# Sequence changes in a two-helix minibinder against BlaR1 peptidase M56

The target was the BlaR1 peptidase M56 from Flammeovirgaceae, possibly one domain of the full protein. BlaR1 proteins are best known as bacterial membrane sensors of β-lactam antibiotics. Every structure and every binding effect described here was computed; none was measured.

Target sequence: MRVIVHEKFCRLIKVQGITLYPWVILRDQYSKSDLVLLNHEHIHIKQQKELWILPFYIFYLTHYLWNLLKYRDHYKAYRMICFEREAYDHEHDFTYPNRKKWGAAFRYLIS

The starting design was a 94-residue minibinder with two helices, a long loop and an extended C-terminal tail.

Starting design: NKSDRKLEIKIAALELLKELIKDIPEQAGGGQQQQQEEEIMIILQIQFILLLIILIAQDEEEQQQGPPPGQQRRRRRRRRRRYYNENNNFKIKI

Modelled complex:
């Protein structure tokens, strides 16, 4: 994965970081030292790679819009995305990206 | 305004794309590195288009907060209880 800092872009879309395989775009230079953030985005790198990138984005957006209709709350809609639930559950486990199983995020669709 | 913000997002996305293209290792050796870089550039363009779609979907949050139906929007209650949520701009990770 390649880490790039682009403050203007990240501030405009209001993110600390965003994963665009194979790049991770971070808001600032201090984010490059945030191990939890980097691990969170590393999980997204694995998710995007496992799903051939394009299907990941389609599922991500679709699940977000479904959650937005369901919860009517943008932050909850984001946090309940199955890919985000996997990433947040494991972001403190720095061995997780290398041992994650294919499709682990989809288990969150039924729970 | 709203159209100006969407234009700024598009401009920033194009600037980011330009930086990502510069980050691709140049073909100092020629041959296989060139083909690998072309594959990466194609993937990047697809991600860029999808990124714009995602950003447009998230832009709906701005629309919802425009109407001030009550003064509860001015209350610092949401800010205090949600000071992590107000800070969640920097905590959102995709």
């Amino acid at each position: 994965m390649r880490v790039i800092v682009h403050e203007k872009f990240c501030r405009l879309i209001k993110v600390q970081g965003i994963t665009l395989y194979p790049w991770v775009i971070l808001r600032d230079q201090y984010s490059k030292s945030d191990l939890v953030l980097l691990n969170h985005e590393h999980i997204h790198i694995k998710q995007q790679k496992e799903l051939w990138i394009l299907p990941f984005y389609i599922f991500y957006l679709t699940h977000y819009l479904w959650n937005l209709l369901k919860y009517r709350d943008h932050y909850k809609a984001y946090r309940m995305i199955c890919f985000e639930r996997e990433a947040y559950d494991h972001e403190h486990d720095f061995t997780y990206p290398n041992r994650k199983k294919w499709g682990a995020a989809f288990r969150y669709l039924i729970s | 305004n709203k159209s100006d913000r969407k234009l700024e997002i598009k401009i920033a996305a194009l600037e980011l794309l330009k930086e990502l293209i510069k980050d691709i290792p140049e073909q100092a050796g020629g041959g296989q590195q060139q083909q690998q870089e072309e594959e990466i550039m194609i993937i990047l363009q697809i991600q860029f288009i999808l990124l714009l779609i995602i950003l447009i979907a998230q832009d709906e949050e701005e629309q919802q907060q425009g109407p001030p139906p009550g003064q509860q929007r001015r209350r610092r209650r949401r800010r205090r209880r949600r000071y992590y949520n107000e800070n969640n701009n920097f905590k959102i990770k995709i």

Its first helix lay along the target's N-terminal segment. There the binder's L16 sat among the target's H6, F9 and I25, its L20 touched W23, and its D23 formed a salt bridge with R2 and a hydrogen bond with W23. The second helix crossed W23, I53, L54 and Y57 with mostly nonpolar side chains, while Q47 added hydrogen bonds to Y21 and Y57. In the tail, I92 and I94 paired backbone to backbone with the target's Q16 and G17.

## F90L

The first variant changed F90, in the binder's tail, to leucine. The phenylalanine had made no lasting contact with the target. Predicted affinity was essentially unchanged, and the starting design remained the current lead. L90 only grazed the target's K14, and the binder's L51 lost its contact with F9. Exchanging one nonpolar side chain for another probably mattered little at a position with so little to hold.

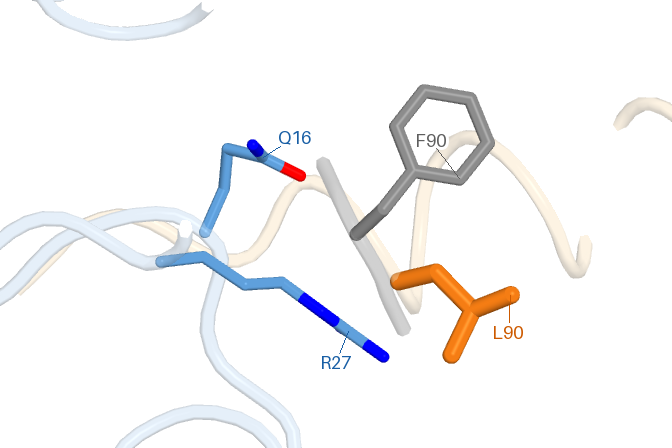
Close-up of F90L, with the old side chain in gray, the new one in orange and the target's Q16 and R27 in blue. These views use one predicted model apiece and draw its polar contacts as dashes; a bond that most other predictions lack is treated as absent in the text.

## Y83F/K93I

This variant made two changes. Y83, in the loop, touched nothing on the target. K93, in the tail, lay against the target's L37, H40 and Y88, formed a salt bridge with E91, and made a hydrogen bond to Y78 through its backbone. Predicted affinity was higher, and the variant became the current lead. F83 still made no contact, and I93 lightly touched G17, Y60 and Y78. The binder also shifted: I42 now reached W23 and F48 met L54 and Y57, while I40, I43 and L44 lost earlier contacts. Isoleucine avoids the cost of burying a charge, which may have outweighed the lost salt bridge, but the two changes were not separated.

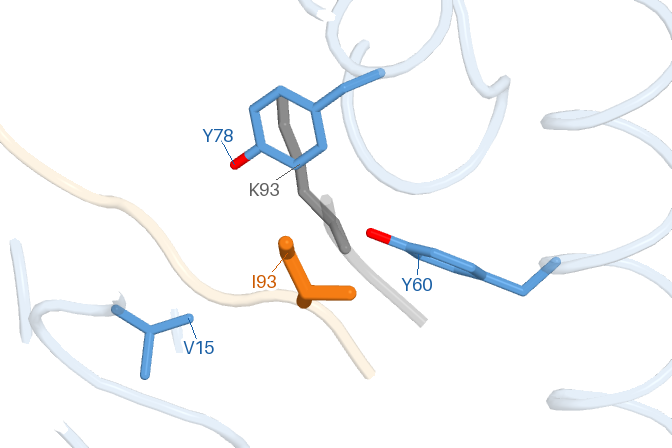
Close-up of K93I, with the old binder laid onto the new pose and the target's V15, Y60 and Y78 drawn.

## A13Y/E19H/L20F/D23W

Four changes fell on the first helix. A13 rested on the target's F9, E19 made slight contact with I4, V5 and H6, L20 touched W23, and D23 held R2 by a salt bridge and W23 by a hydrogen bond. Predicted affinity was far lower, so the lead stayed as it was. The model could not place this variant reliably, leaving no new contacts to interpret. Tryptophan carries no charge to pair with R2, which may have contributed, though four simultaneous changes hide the cause.

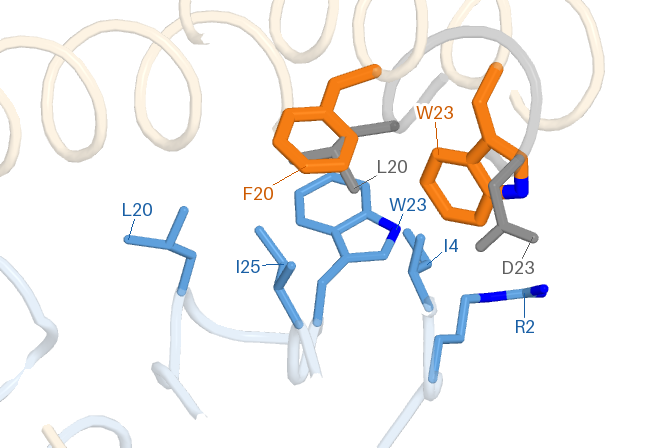
Close-up of L20F and D23W, with the target's R2, I4, L20, W23 and I25 drawn.

## I46L

A single change replaced I46, on the second helix, with leucine. The isoleucine had no steady partner on the target. Predicted affinity was higher, and I46L was carried forward. L46 now lay against the target's W23. The two side chains are equal in size and similarly nonpolar, so the different branching of leucine probably made the contact possible.

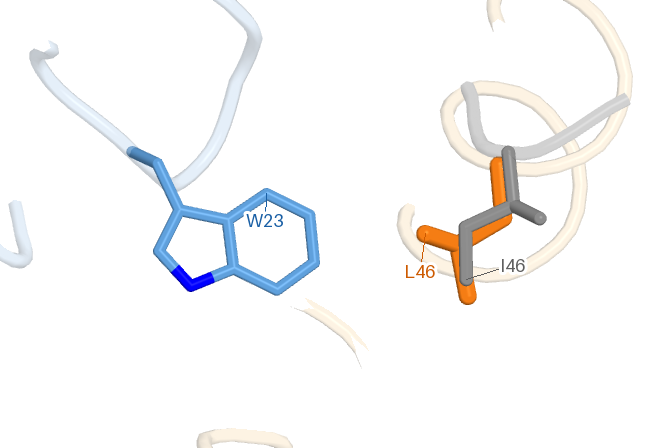
Close-up of I46L beside the target's W23.

## E8N/L20H/L44G/F90L

Here E8 had contacted the target's L12, L20 had contacted W23, and L44 had contacted W52; F90 again had no steady partner. Predicted affinity was far lower, and none of the changes was kept. No trustworthy placement emerged. Histidine and glycine both remove nonpolar surface from places where leucine had met tryptophan, a plausible but unisolated cause. F90L had been neutral alone in the starting design, so it is a less likely culprit.

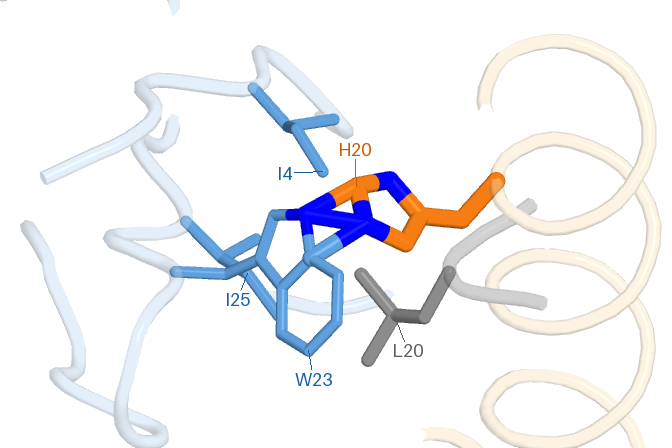
Close-up of L20H, with the target's I4, W23 and I25 drawn.

## E8I/P25D/L44Y/F48I

Before these changes, E8 touched the target's L12, P25 touched R2, L44 touched W52, and F48 sat against L54 and Y57. Predicted affinity was far lower, and the current lead was retained. This variant did have a readable pose, though a shifted one. I8 kept L12, D25 and Y44 lost their partners, and I48 kept L54 but not Y57. New contacts from Q27 to R2, L52 to Y57 and I53 to F9 did not compensate, while D23 lost I4 and M41 lost K49 and W52. Isoleucine is smaller than phenylalanine, which may explain the loss of Y57, but the contacts do not show which change did most harm.

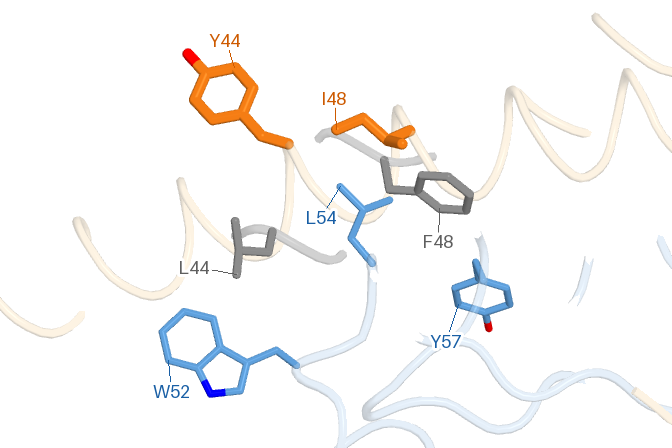
Close-up of L44Y and F48I, with the target's W52, L54 and Y57 drawn.

## I9L/A13W/L20W/D23W

This variant returned to the first helix. I9 lightly touched the target's L12 and I13, A13 sat on F9, L20 met W23, and D23 bonded to R2 and W23 while also touching I4. Predicted affinity was far lower, and the lead did not change. Again the model gave no dependable pose. Three tryptophans add a great deal of bulk to one helix face, perhaps more than the interface could absorb, but no single change can be blamed.

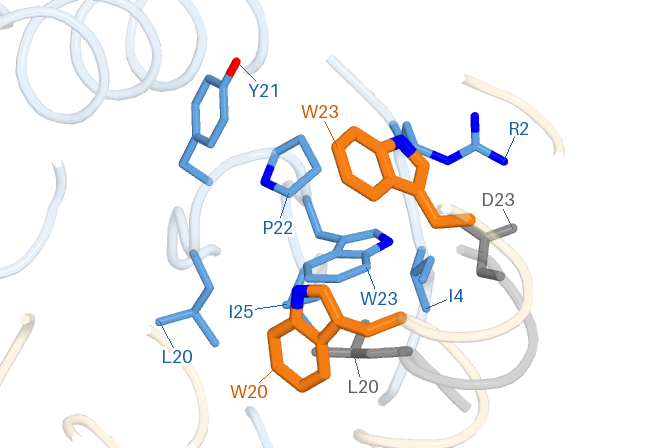
Close-up of L20W and D23W, with the variant laid onto the earlier design's pose and the target's R2, I4, L20, Y21, P22, W23 and I25 drawn.

## I42V

I42, on the second helix, rested against the target's P22. Changing it to valine was the only edit. Predicted affinity was lower, and isoleucine was kept. V42 contacted W23 instead, but the pose shifted and the binder's D23 lost its contact with I4. Valine is one carbon smaller, so the likeliest reason is a loss of nonpolar surface.

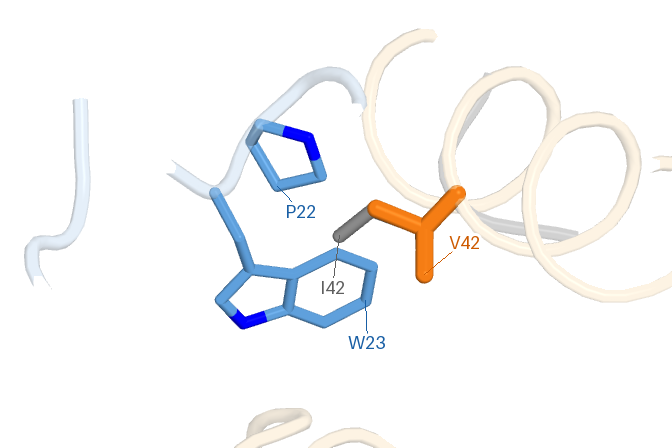
Close-up of I42V, with the target's P22 and W23 drawn.

## L16Y/D23Q/Q45F/I94Y

These changes spanned both helices and the tail. L16 sat among the target's H6, F9 and I25. D23 bonded to R2 and W23. Q45 touched L20, I53 and Y57, with a hydrogen bond to Y57, and I94 met V15 and I18 while its backbone paired with G17 and T19. Predicted affinity was far lower, and the lead stood. The new side chains could not be placed with confidence. Glutamine is polar but uncharged, so it could not replace the salt bridge to R2; that is one possible cause among four.

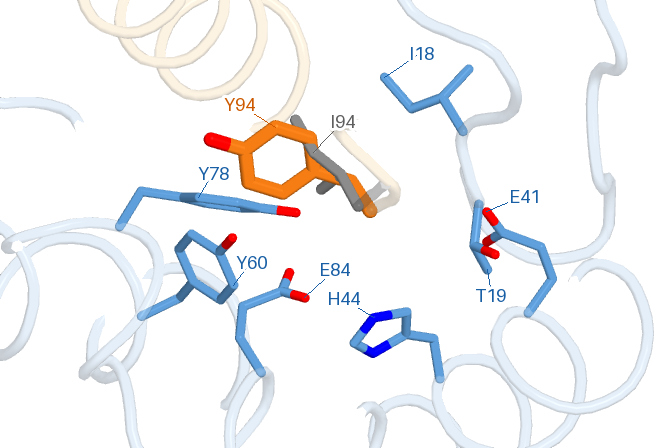
Close-up of I94Y, with the target's I18, T19, E41, H44, Y60, Y78 and E84 drawn.

## A12L/I92V

A12, on the first helix, nestled against the target's K8 and F9. I92, in the tail, touched V15, Y75 and Y78 and paired with Q16 through its backbone. Predicted affinity was far lower, and both residues were retained. The computed pose was too uncertain to read. Leucine is much larger than alanine and may have crowded the helix, but the pair was never split.

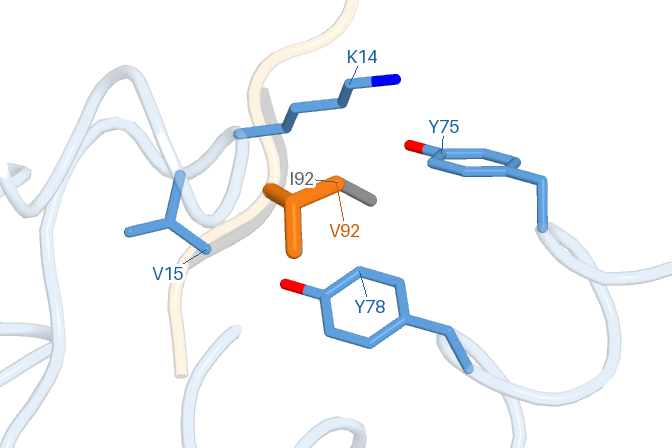
Close-up of I92V, with the target's K14, V15, Y75 and Y78 drawn.

## E19D/L46R

E19 made only passing contact with the target's I4, V5 and H6, whereas L46 lay against W23. Predicted affinity was far lower, and neither change was adopted. No reliable pose was found. Arginine puts a charge where a nonpolar side chain had met tryptophan, a reasonable suspicion that the paired change leaves unproven.

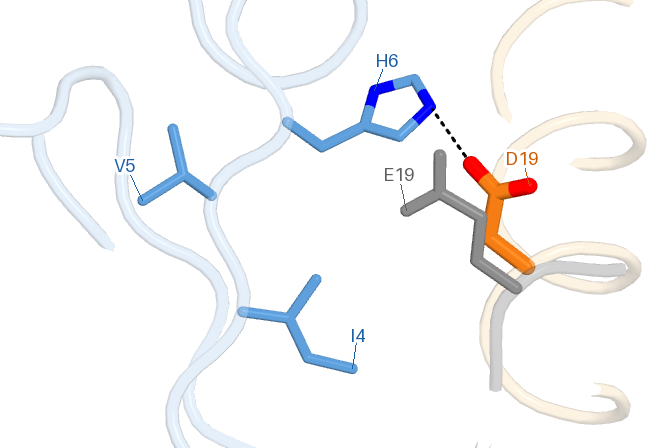
Close-up of E19D, with the target's I4, V5 and H6 drawn.

## F48W

F48, on the second helix, touched the target's L54 and Y57, and this variant changed it alone, to tryptophan. Predicted affinity was higher, and W48 entered the current lead. It kept both partners, although the pose shifted. Tryptophan's larger nonpolar surface probably strengthened an existing contact.

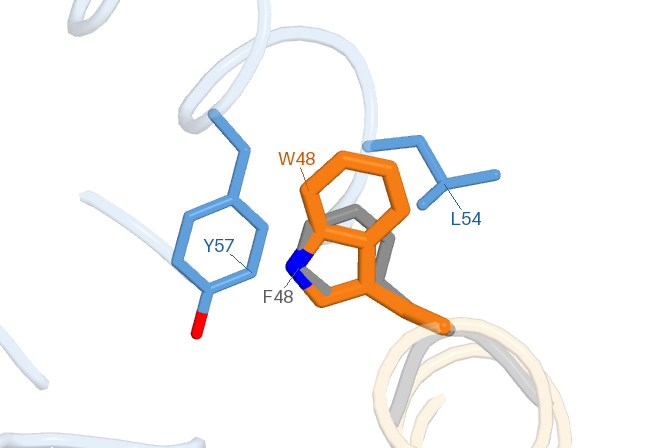
Close-up of F48W, with the target's L54 and Y57 drawn.

## L16F/L20V/E38K/L46I

L16 sat among the target's H6, F9 and I25, L20 and L46 both met W23, and E38 brushed Y21. The last change restored the original isoleucine at position 46. Predicted affinity was far lower, and the lead was unchanged. The pose was again unreliable. Valine's smaller size may have weakened the contact with W23, but the contributions cannot be separated.

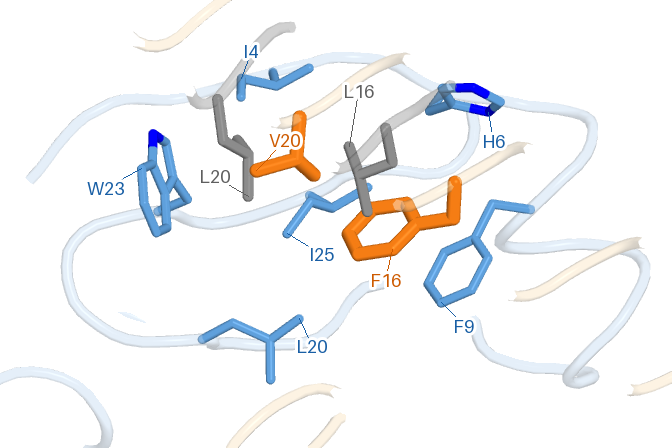
Close-up of L16F and L20V, with the target's I4, H6, F9, L20, W23 and I25 drawn.

## D23R/E38Q/P68A/F90V

D23 formed its salt bridge with the target's R2, touched I4 and bonded to W23. E38 brushed Y21, P68 rested on H74, and F90 lightly met Q16 and R27. Predicted affinity was far lower, and all four original residues stayed. No credible placement resulted. Arginine would repel the target's R2 where aspartate had attracted it, a likely though unisolated contribution.

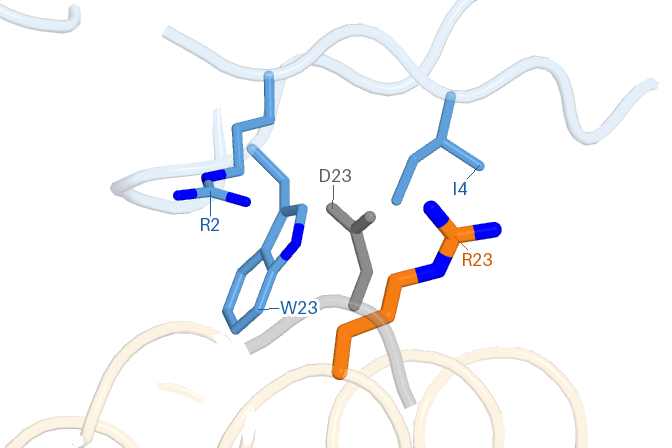
Close-up of D23R, with the target's R2, I4 and W23 drawn.

## E19V/W48M/I56M/I92M

E19 faintly touched the target's I4 and H6, W48 lay on L54 and Y57, I56 had no steady partner, and I92 met V15 and Y78 while its backbone paired with Q16. Predicted affinity was higher, and all four changes were carried forward. V19 now contacted I4, M48 met Y57 and I58, and M56 reached Y64 and H74. M92 kept Y78 and the backbone pairing but lost V15. After a shift in pose, the binder's I9, L20 and M41 gained the target's I13, L20 and L54, while E37 and I40 lost W52 and M41 lost Y21. Methionine's long, flexible chain may have helped at position 56, but the gain belongs to the group.

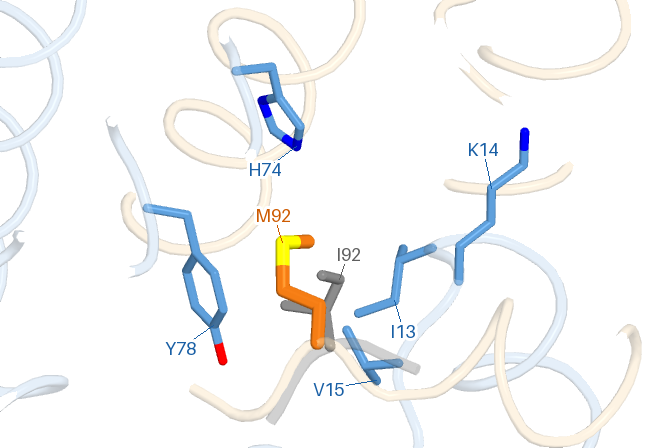
Close-up of I92M, with the target's I13, K14, V15, H74 and Y78 drawn.

## I54F/D59A/Q71E/R82E

Of these four residues, only D59, near the end of the second helix, touched the target, at L68. Predicted affinity was higher, and the variant became the lead. A59 kept L68, while F54, E71 and E82 made no steady contact. Elsewhere, the binder's Q63 gained contact with D73 and a hydrogen bond to the backbone of H74. Removing a charge beside L68 may have helped, but the contacts do not settle which change mattered.

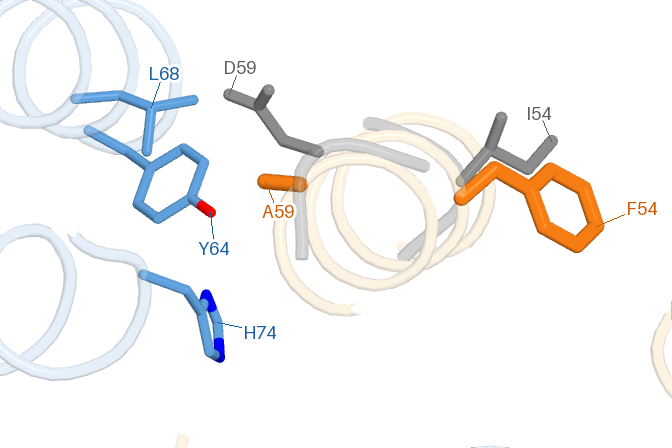
Close-up of I54F and D59A, with the target's Y64, L68 and H74 drawn.

## The final design

The last variant was the overall best, with predicted affinity far higher than that of the starting design.

Final design: NKSDRKLEIKIAALELLKVLIKDIPEQAGGGQQQQQEEEIMIILQLQMILLLIFLMAQAEEEQQQGPPPGEQRRRRRRRRREFYNENNNFKMII

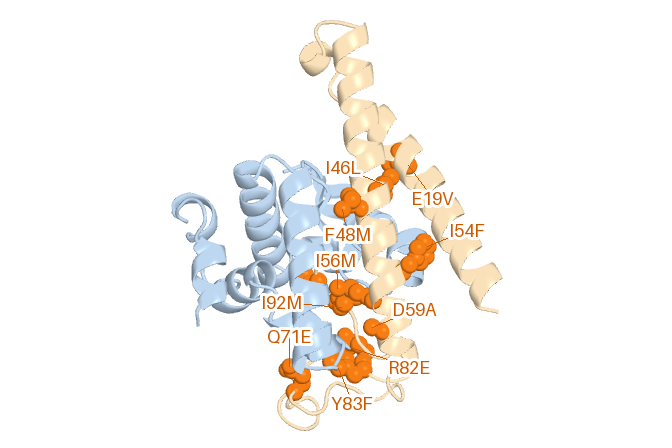
The whole final complex, with the target in pale blue, the binder in pale orange and the side chains that differ from the start as orange spheres.

## What this target wants from a binder

The predictions favor a first helix that keeps its small and nonpolar contacts. A12 and A13 sit against the target's K8 and F9, and L16 fills the space between H6, F9 and I25. L20 meets W23. Larger residues at 12 and 13, aromatic ones at 16, and every replacement tried at 20 appeared only in variants with far lower predicted affinity. Those changes always came in groups, so the case for keeping the originals is consistent rather than proven.

Position 23 calls for an acidic side chain to pair with the target's R2. Tryptophan, glutamine and arginine all accompanied large predicted losses, though never alone.

The second helix needs well-fitted nonpolar side chains facing W23, L54 and Y57. The clearest evidence comes from single changes: leucine was favored over isoleucine at 46, isoleucine over valine at 42, and tryptophan over phenylalanine at 48. Methionine at 48 also belonged to a successful group, so that position does not strictly require an aromatic ring. Charge at 46 is best avoided. Q45 is worth keeping for its hydrogen bonds to Y21 and Y57.

In the tail, the predictions favor nonpolar side chains at 92, 93 and 94 alongside backbone pairing with the target's K14, Q16 and G17. Position 90 looks more tolerant, since leucine there changed little on its own. Across the whole interface, the sound course is to protect the R2 salt bridge and the tight alanine contacts, and to seek gains where a nonpolar side chain has yet to find a partner.